Q: The target is a DUF5667 domain-containing protein from the Microgenomates group, and the binder is a designed 91-residue miniprotein. How does the starting design sit?
Target sequence: MKKSFLLFFPFFFPLFIFTPYAYAMDRIYPDSVFKYNLKRLEEKVVLFINFSPSSKAKYMQNLLEEREFELEYITETKNIAHIEKTSQRYESSAGQLAEYIKINRLKSLVGSTNDKFEKHAERLKFFRDQFDYRTAEWRFVQNDINSLNIYSKALSSF
Starting binder sequence: MSKSREERLSEILSRLNPEQRKRVLSFFLFLMDDDDDDDGAKAFLERTSSKFENPSPEELLELFKEFIKLKYGENFDDEEAEKIFERIVKR

Here is the predicted structure of the unmutated complex.
């Protein structure tokens, strides 16, 4: 089996993001505006040309994971200027995924999508708790958690 | 010797059919529907809407490049925009 360790090799690189050298490697975040626009455009092109409903939905699962990594970075670095927009992109990605599964009746993907929503909701609690509960930043992330619950219930009942 | 980018693009434009032209417009609408902040892109589509009714293939490519630069940056590379155009019309 090409092992889960090979699939996790990109995740091993996050250990290097805590050094200045590691930040120059691979992942592009919203605070690098020019490169981030290119990343987003490429994602949209790939999404647009993918005509298989099941394949498109699986790609949308990957896009949601990418949005979660972006939100993690922005919250951990306390990049206040980018938190609202990054949170909005996360919520939109989750909503688009749930809607796409419902409209195309992709019931075989409900389980894996709800598993992802559940895992993300737990991670988002850590992101949220880096801010005082009275702040706008806390509320942005809490709204994402609430949205995941709504989307998960919608996916479980169609 | 492999075909140059210009030769490939010329072949695509010469064979562009109505369905491929509709795909480009659909892509523009898709980008508008998915976006964070589109005031400039919306104004562009309103300003150029008459050109989308029956564009020549070359006119459509130039509209595509202009739209991409408006939405993603005036310094966006023409060659990269042309590569995206090829991918959109090919499938």

A: Its second helix and its last two helices lie against helical target residues between Phe34 and Ile49. Binder Phe27 and Phe30 pack around the target's Val45, Leu47 and Phe48, while Ile68, Tyr72, Phe76 and Ile84 cover Leu41 and its neighbours. Charges frame this greasy center: binder Asp36 pairs with the target's Arg89, and binder Arg87 with its Glu42. Everything said here about structure and binding comes from computational prediction, not from measurement.

Q: Trial 1 combines Ser26→Met and Leu31→Phe on helix 2 with Tyr72→Arg on helix 4. What happens?

A: Predicted binding is much reduced, and the starting design remains the running best. Ser26 packs against the target's Phe48, Leu31 against Lys44, and Tyr72 against Asn37 and Leu41. With the mutations, the model no longer places the binder confidently, so no new contacts can be read. Arginine's charge probably suits the spot beside Leu41 poorly, but the three changes can't be separated.

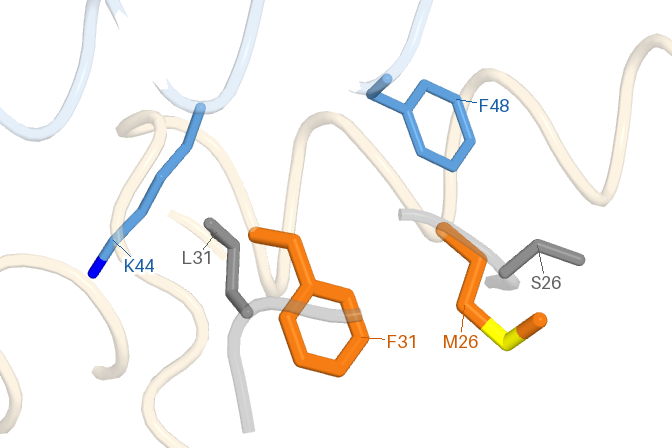
Ser26→Met and Leu31→Phe near the target's Lys44 and Phe48, with the variant laid onto the earlier pose: old side chains gray, new ones orange, target residues blue. Each close-up shows one of several predicted models, with close polar atoms joined by dashes; a bond that most other predictions lack is treated as absent in the text.

Q: Trial 2 stays on helix 2, with Arg23→Phe, Phe27→Lys and Leu31→Lys. How does it fare?

A: It comes out far behind in the prediction and isn't kept. Arg23 only grazes the target's Phe48, Ile49 and Phe51, but Phe27 packs on Val45 and Phe48, and Leu31 on Lys44. The variant has no trustworthy placement. A likely reason is charge: Lys27 would face apolar residues, and Lys31 would meet the target's own lysine.

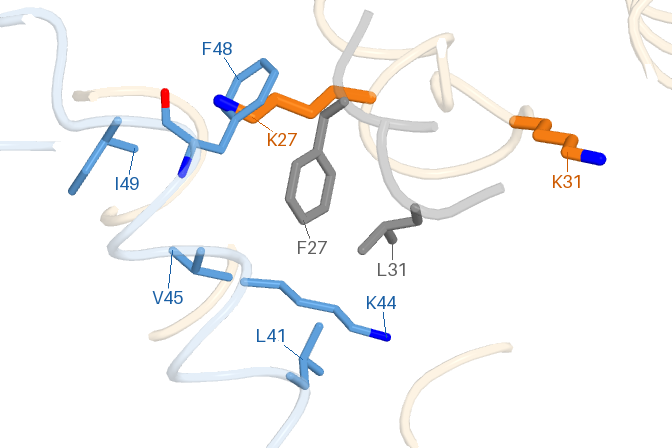
Phe27→Lys and Leu31→Lys near the target's Leu41, Lys44, Val45, Phe48 and Ile49, with the variant laid onto the earlier pose.

Q: Trial 3 pairs Arg23→Ile with Arg91→Asn at the binder's last residue. Does predicted binding change?

A: The predicted effect is strongly negative, so the running best stands. Arg23 makes only light contact with the target's Phe48, Ile49 and Phe51, while Arg91 packs on Phe51. Neither new side chain can be placed reliably. Such modest contacts don't explain so large a loss, and the trial can't say which mutation matters more.

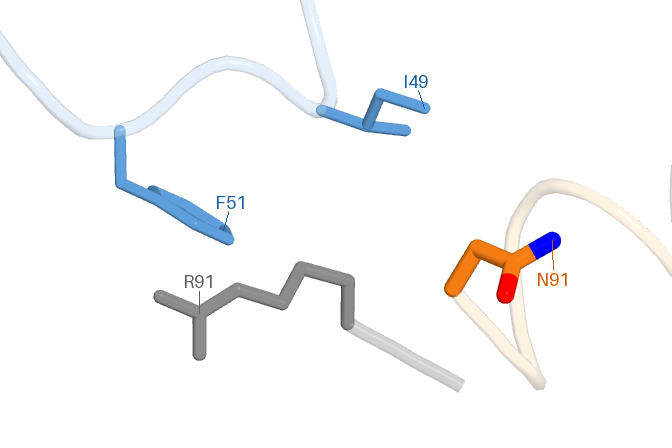
Arg91→Asn near the target's Ile49 and Phe51, with the variant laid onto the earlier pose.

Q: In trial 4, Phe27→Trp on helix 2 joins Phe76→Lys in a loop and Arg87→Trp on helix 5. What is the result?

A: Predicted affinity is far lower, and none of the three is carried forward. Phe27 sits on the target's Val45 and Phe48, Phe76 on Leu38 and Leu41, and Arg87 forms a salt bridge with Glu42. No dependable interface remains in the model. Lys76 is a plausible culprit, since it would bring charge to two leucines, though the other changes may contribute.

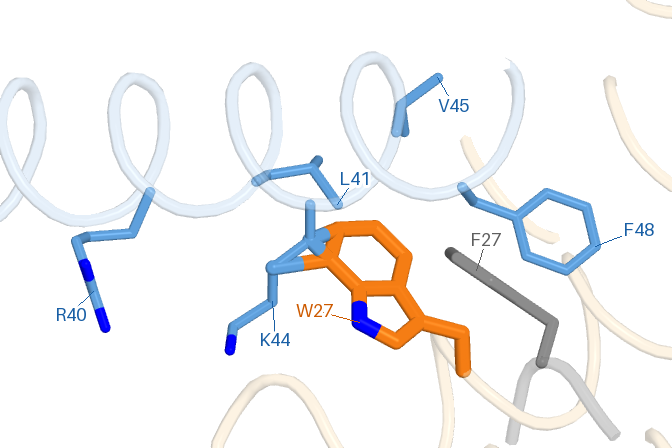
Phe27→Trp near the target's Arg40, Leu41, Lys44, Val45 and Phe48.

Q: Trial 5 changes two neighbours on helix 5, Arg87→Met and Ile88→Lys. Is the pair tolerated?

A: No; predicted binding drops sharply, and the starting design is still the one to beat. Arg87 pairs with the target's Glu42, and Ile88 packs on Phe48. The variant's pose is too uncertain to show what replaces them. Methionine can't form the salt bridge, and Lys88 would put a charge where an apolar side chain meets Phe48, which probably hurts.

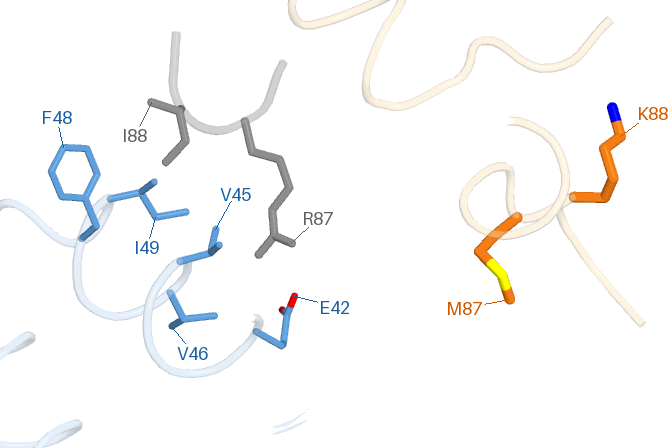
Arg87→Met and Ile88→Lys near the target's Glu42, Val45, Val46, Phe48 and Ile49, with the variant laid onto the earlier pose.

Q: Trial 6 makes Leu45→Glu on helix 3, plus Glu86→Gly and Arg87→Glu on helix 5. What does the prediction say?

A: It falls far behind the running best and is dropped. Leu45 and Glu86 have no steady contact with the target, whereas Arg87 pairs with Glu42. The altered binder has no confident placement. At position 87 the new glutamate would face the target's glutamate, and like charges repel. The effects of the other two mutations remain unknown.

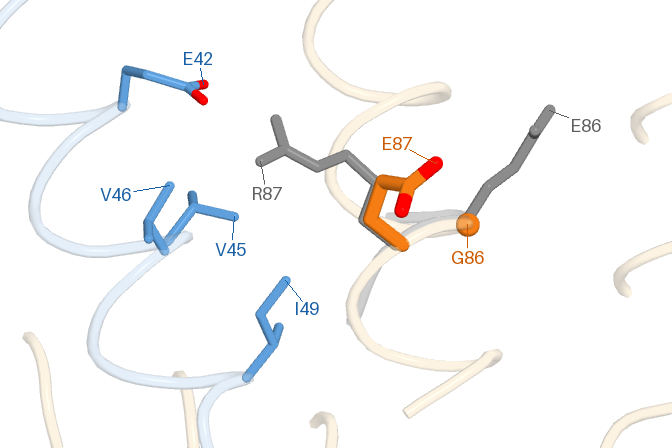
Glu86→Gly and Arg87→Glu near the target's Glu42, Val45, Val46 and Ile49, with the variant laid onto the earlier pose.

Q: Trial 7 turns to the region after helix 4: Asp77→Pro in the loop, with Glu80→Val and Lys83→Glu on helix 5. What changes?

A: Predicted binding is improved, and all three mutations are carried forward in a new running best. None of the original residues holds the target steadily. Now Pro77 packs on the target's Phe34 and Val80 lightly meets Leu38, while Glu83 still makes no steady contact. Elsewhere, binder Asp35 gains a hydrogen bond to Ser92. Replacing charge with apolar surface near Phe34 and Leu38 probably helps, but the trial doesn't divide the credit.

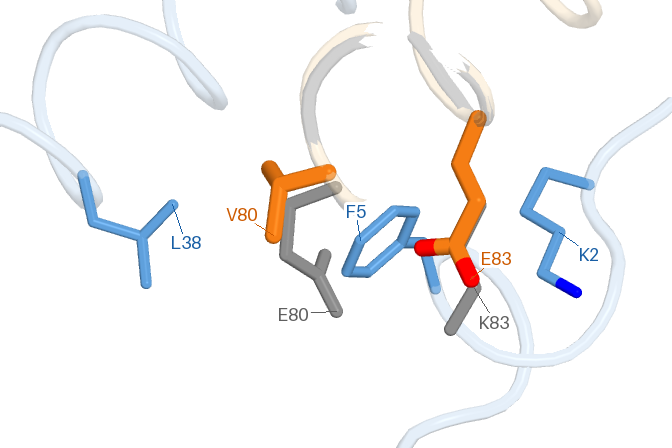
Glu80→Val and Lys83→Glu near the target's Lys2, Phe5 and Leu38, with the old binder laid onto the new pose.

Q: On that new background, trial 8 tests Leu31→Phe on helix 2 and Asp36→Pro in the acidic loop. How do they do?

A: Predicted affinity is much lower, so neither is kept. In the running best, Leu31 packs on the target's Leu41 and Lys44, and Asp36 forms salt bridges with Arg40 and Arg89. The model loses its confident pose. Proline carries no charge to offer those arginines, a likely part of the loss, though Phe31 may share the blame.

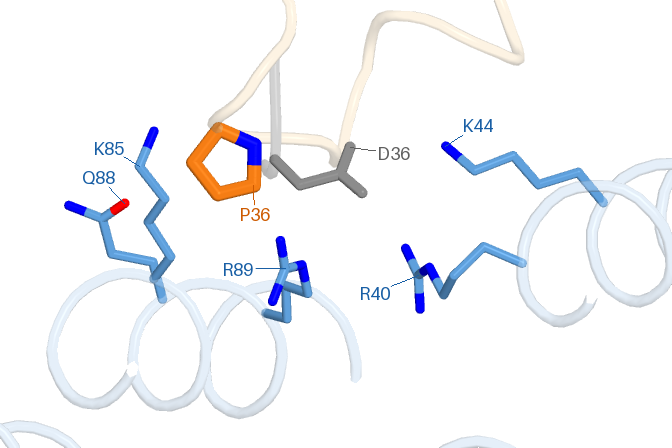
Asp36→Pro near the target's Arg40, Lys44, Lys85, Gln88 and Arg89.

Q: Trial 9 is gentler on paper: Asp36→Glu keeps the negative charge, and Pro77→Val stays apolar. Does that show?

A: It doesn't; the pair lands far behind, and the running best is unchanged. Asp36 bridges to the target's Arg40 and Arg89, and Pro77 packs on Phe34, but neither replacement has a reliable position. Since charge and apolar character are both preserved, the contacts don't explain the size of this loss.

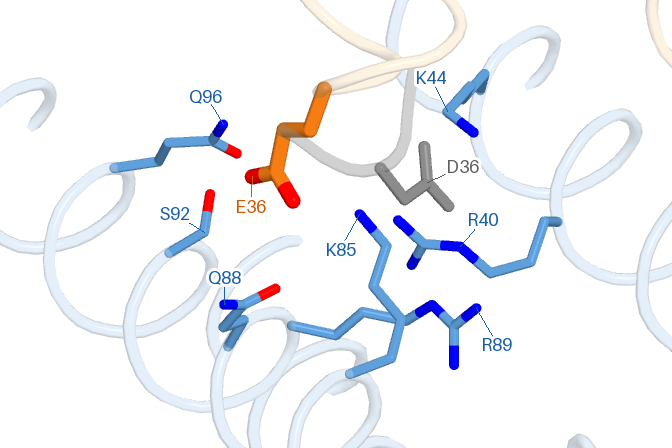
Asp36→Glu near the target's Arg40, Lys44, Lys85, Gln88, Arg89, Ser92 and Gln96, with the variant laid onto the earlier pose.

Q: Trial 10 brings Ser26→Met and Phe27→Tyr on helix 2 together with Phe76→Arg in the loop. What is predicted?

A: A large negative effect, with nothing carried forward. Ser26 touches the target's Phe48, Phe27 covers Val45 and Phe48, and Phe76 packs on Phe34, Leu38 and Leu41. The variant's interface can't be modelled with confidence. Arg76 would set a charge among three apolar residues, a probable fault, but the helix 2 changes can't be cleared.

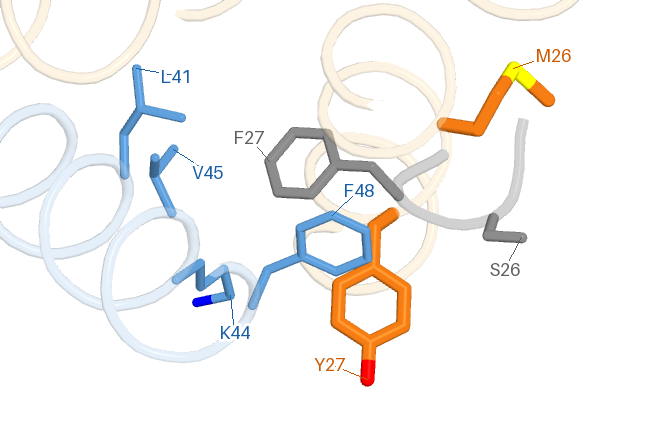
Ser26→Met and Phe27→Tyr near the target's Leu41, Lys44, Val45 and Phe48.

Q: Trial 11 trims side chains, with Phe27→Gly and Leu31→Ala on helix 2 and Glu86→Ser on helix 5. Can the interface spare them?

A: Apparently not: predicted binding is greatly reduced, and the running best holds. Phe27 packs on the target's Val45 and Phe48, and Leu31 on Leu41 and Lys44; Glu86 has no steady contact. No firm pose survives. Losing so much apolar bulk from helix 2 is the likeliest reason, without showing which loss counts more.

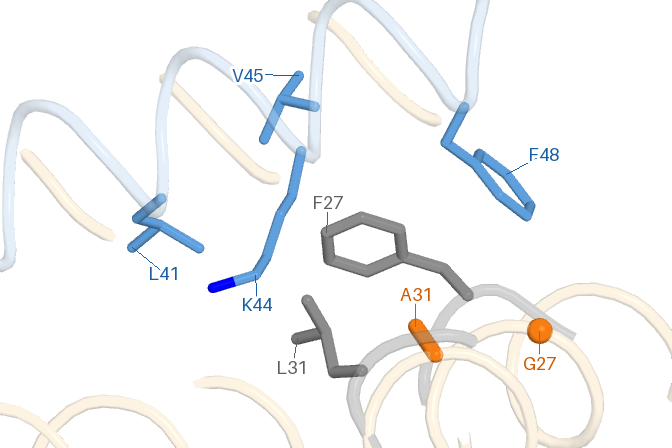
Phe27→Gly and Leu31→Ala near the target's Leu41, Lys44, Val45 and Phe48, with the variant laid onto the earlier pose.

Q: Trial 12 sets Arg8→Lys on helix 1 beside Phe27→Trp and Phe30→Ala on helix 2. Where does it land?

A: Far behind the running best, so all three are left out. Arg8 doesn't steadily touch the target. Phe27 meets Val45 and Phe48, and Phe30 meets Lys44, Leu47 and Phe48. The model finds no convincing placement for the variant. Alanine is much smaller than phenylalanine and would probably leave Leu47 and Phe48 poorly covered, although Trp27 could also be at fault.

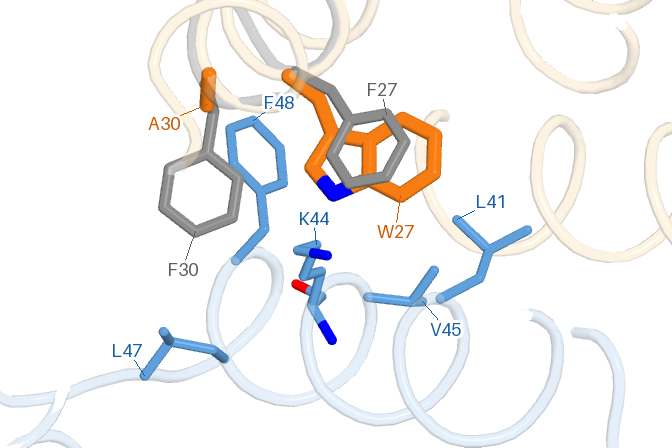
Phe27→Trp and Phe30→Ala near the target's Leu41, Lys44, Val45, Leu47 and Phe48, with the variant laid onto the earlier pose.

Q: Trial 13 revisits the improved region with Pro77→Trp, Glu83→Gln and Ile84→Met. Does it go further?

A: It goes backwards, with predicted affinity far lower, and the running best keeps its residues. Pro77 packs on the target's Phe34 and Ile84 on Leu41 and Val45; Glu83 has no steady contact. The new side chains have no dependable pose. Tryptophan and methionine are both apolar, so polarity can't account for the result, and the contacts leave it unexplained.

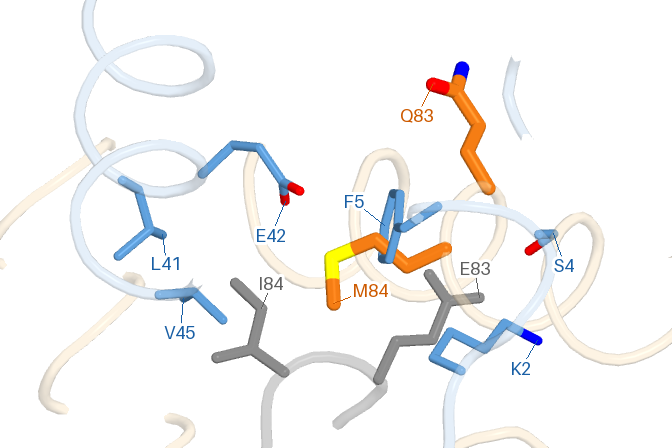
Glu83→Gln and Ile84→Met near the target's Lys2, Ser4, Phe5, Leu41, Glu42 and Val45, with the variant laid onto the earlier pose.

Q: Trial 14 takes Glu6→Lys on helix 1, Phe52→Leu on helix 3 and Arg87→Leu on helix 5. What comes of it?

A: Predicted binding is essentially unchanged, and the running best stays as it was. Positions 6 and 52 make no steady target contact before or after. Leu87 gives up the salt bridge with the target's Glu42 for a light touch on Val45, and Asp35 loses its hydrogen bond to Ser92. In this combination, at least, the Arg87 salt bridge seems dispensable.

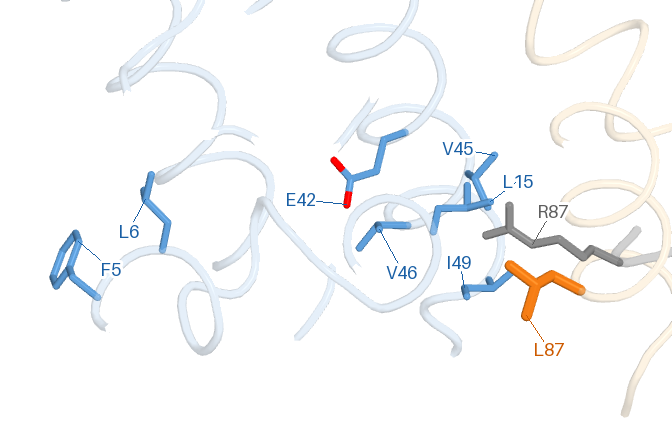
Arg87→Leu near the target's Phe5, Leu6, Leu15, Glu42, Val45, Val46 and Ile49.

Q: Trial 15 uses Arg87→Leu again, now with Phe27→Trp and Asp36→Thr. Is it equally harmless?

A: This time predicted binding is much reduced, and nothing is kept. Phe27 packs on the target's Val45 and Phe48, Asp36 bridges to Arg40 and Arg89, and Arg87 pairs with Glu42. The confident pose is gone. Because Leu87 was tolerated in the previous trial, suspicion shifts to the other two. Threonine is uncharged and can't replace the aspartate's salt bridges, but Trp27 isn't ruled out.

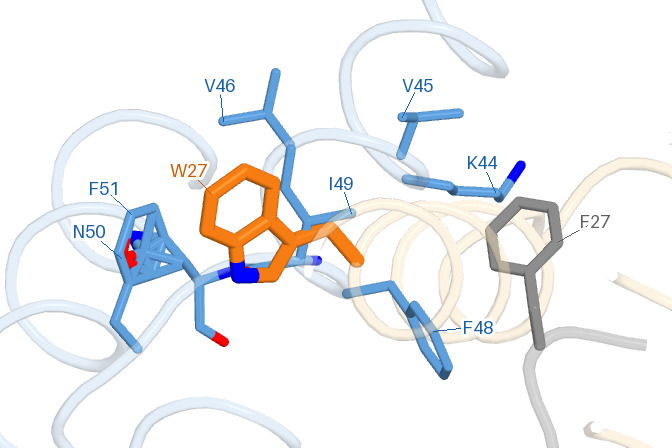
Phe27→Trp near the target's Lys44, Val45, Val46, Phe48, Ile49, Asn50 and Phe51, with the variant laid onto the earlier pose.

Q: Trial 16 pairs Leu70→Ile on helix 4 with Arg91→Ala at the chain's end. What is the outcome?

A: It comes out ahead in the prediction, and both mutations join the running best. Position 70 has no steady target contact in either version. Arg91 only skims the target's Ile49, whereas Ala91 packs on it. A small apolar side chain plausibly suits Ile49 better than a charged one, though Ile70 may contribute indirectly.

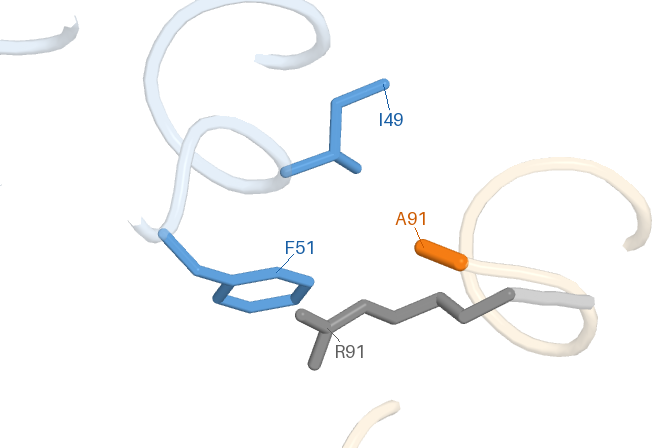
Arg91→Ala near the target's Ile49 and Phe51, with the old binder laid onto the new pose.

Q: Trial 17 makes Phe30→Asp on helix 2, Asp34→Glu in the loop and Tyr72→Trp on helix 4. How do these balance?

A: Badly: predicted affinity is far lower, and the running best is retained, although the contacts can still be read. Asp30 keeps the target's Phe48 but loses Lys44 and Leu47. Glu34 gains packing and a salt bridge with Lys44. Trp72 keeps its backbone hydrogen bond to Asn37 and its packing on Asn37 and Leu41, and adds Lys44. Phe76 loses its contact with Asn37. Putting a charge in place of Phe30's apolar ring probably outweighs the gains.

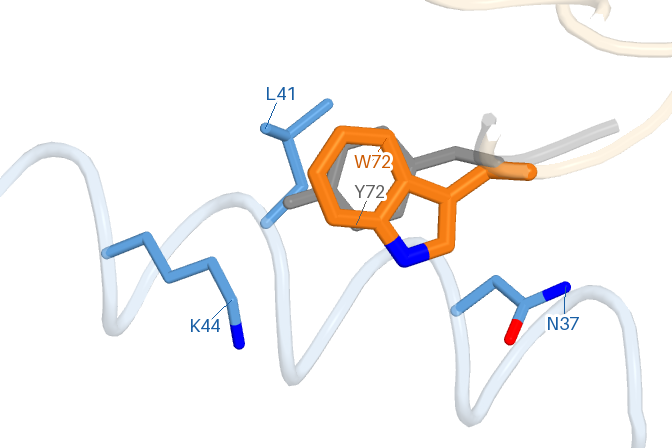
Tyr72→Trp near the target's Asn37, Leu41 and Lys44.

Q: Trial 18 tries Asp37→Pro in the loop, with Arg87→Lys and Ile88→Val on helix 5. Do these milder swaps pass?

A: Predicted binding is reduced, plainly but less drastically than in many trials, and the mutations are dropped. Pro37 grazes the target's Lys85 just as Asp37 does, and Val88 still packs on Phe48. Lys87 gives up the salt bridge with Glu42 for faint contact with Phe11 and Ile49, while Asp35 gains a salt bridge with Lys44. The lost bridge may matter, but Leu87 was tolerated earlier, so the cause stays open.

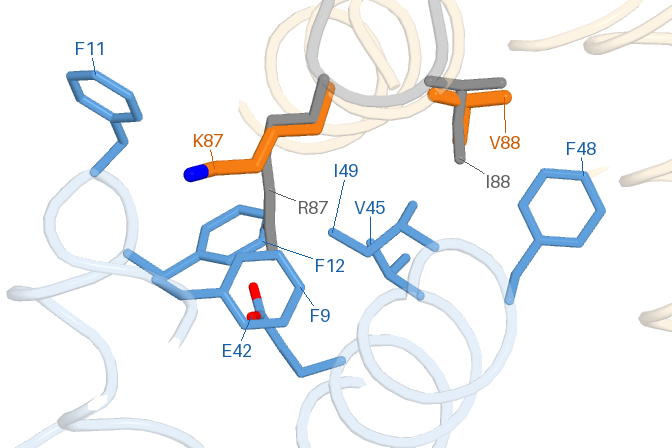
Arg87→Lys and Ile88→Val near the target's Phe9, Phe11, Phe12, Glu42, Val45, Phe48 and Ile49.

Q: Which design finishes as the overall best?

A: The one from trial 16, carrying Asp77→Pro, Glu80→Val, Lys83→Glu, Leu70→Ile and Arg91→Ala. Its predicted binding is far better than the starting design's, with a confident modelled interface.
Final binder sequence: MSKSREERLSEILSRLNPEQRKRVLSFFLFLMDDDDDDDGAKAFLERTSSKFENPSPEELLELFKEFIKIKYGENFPDEVAEEIFERIVKA

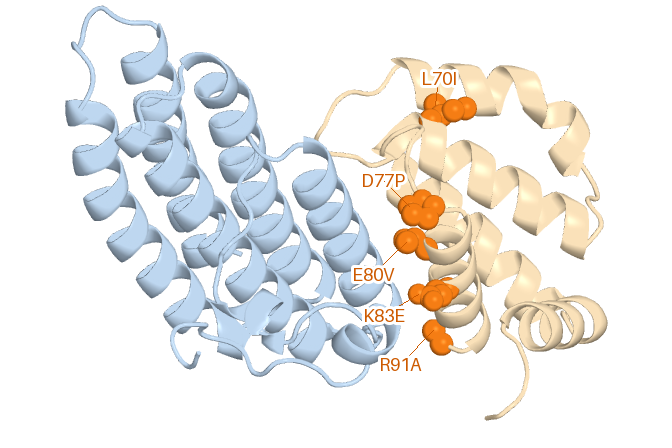
The whole final complex, with the target pale blue, the binder pale orange, and the side chains that differ from the start shown as orange spheres.

Q: So what does this target want from a binder?

A: The predictions favor an apolar center with charges at its edge. On helix 2, Phe27 and Phe30 cover the target's Val45, Leu47 and Phe48, with Leu31 beside Lys44. No replacement tried at these positions came out ahead, whether charged, smaller or, at 27 and 31, differently aromatic, but each was tested alongside other changes. Ser26 and Arg23 are also best left alone on this evidence, for reasons the contacts don't settle.

Around the target's Phe34, Leu38 and Leu41, the predictions favor Phe76, Pro77, Ile68, Tyr72 and Ile84. Lysine or arginine at 76 and arginine at 72 appear only in trials that fall far behind. Proline at 77 arrived with an improvement, while valine and tryptophan there did not help. Ile88 suits Phe48, and a small apolar residue at 91 suits Ile49.

At the edge, aspartate at 36 is favored opposite the target's arginines; proline, threonine and even glutamate all came in losing combinations. Arg87 matches Glu42, but its value is less certain, since leucine was tolerated once. The main things to avoid are charges facing the apolar center, lost bulk on helix 2, and the assumption that a similar side chain will be a safe substitute.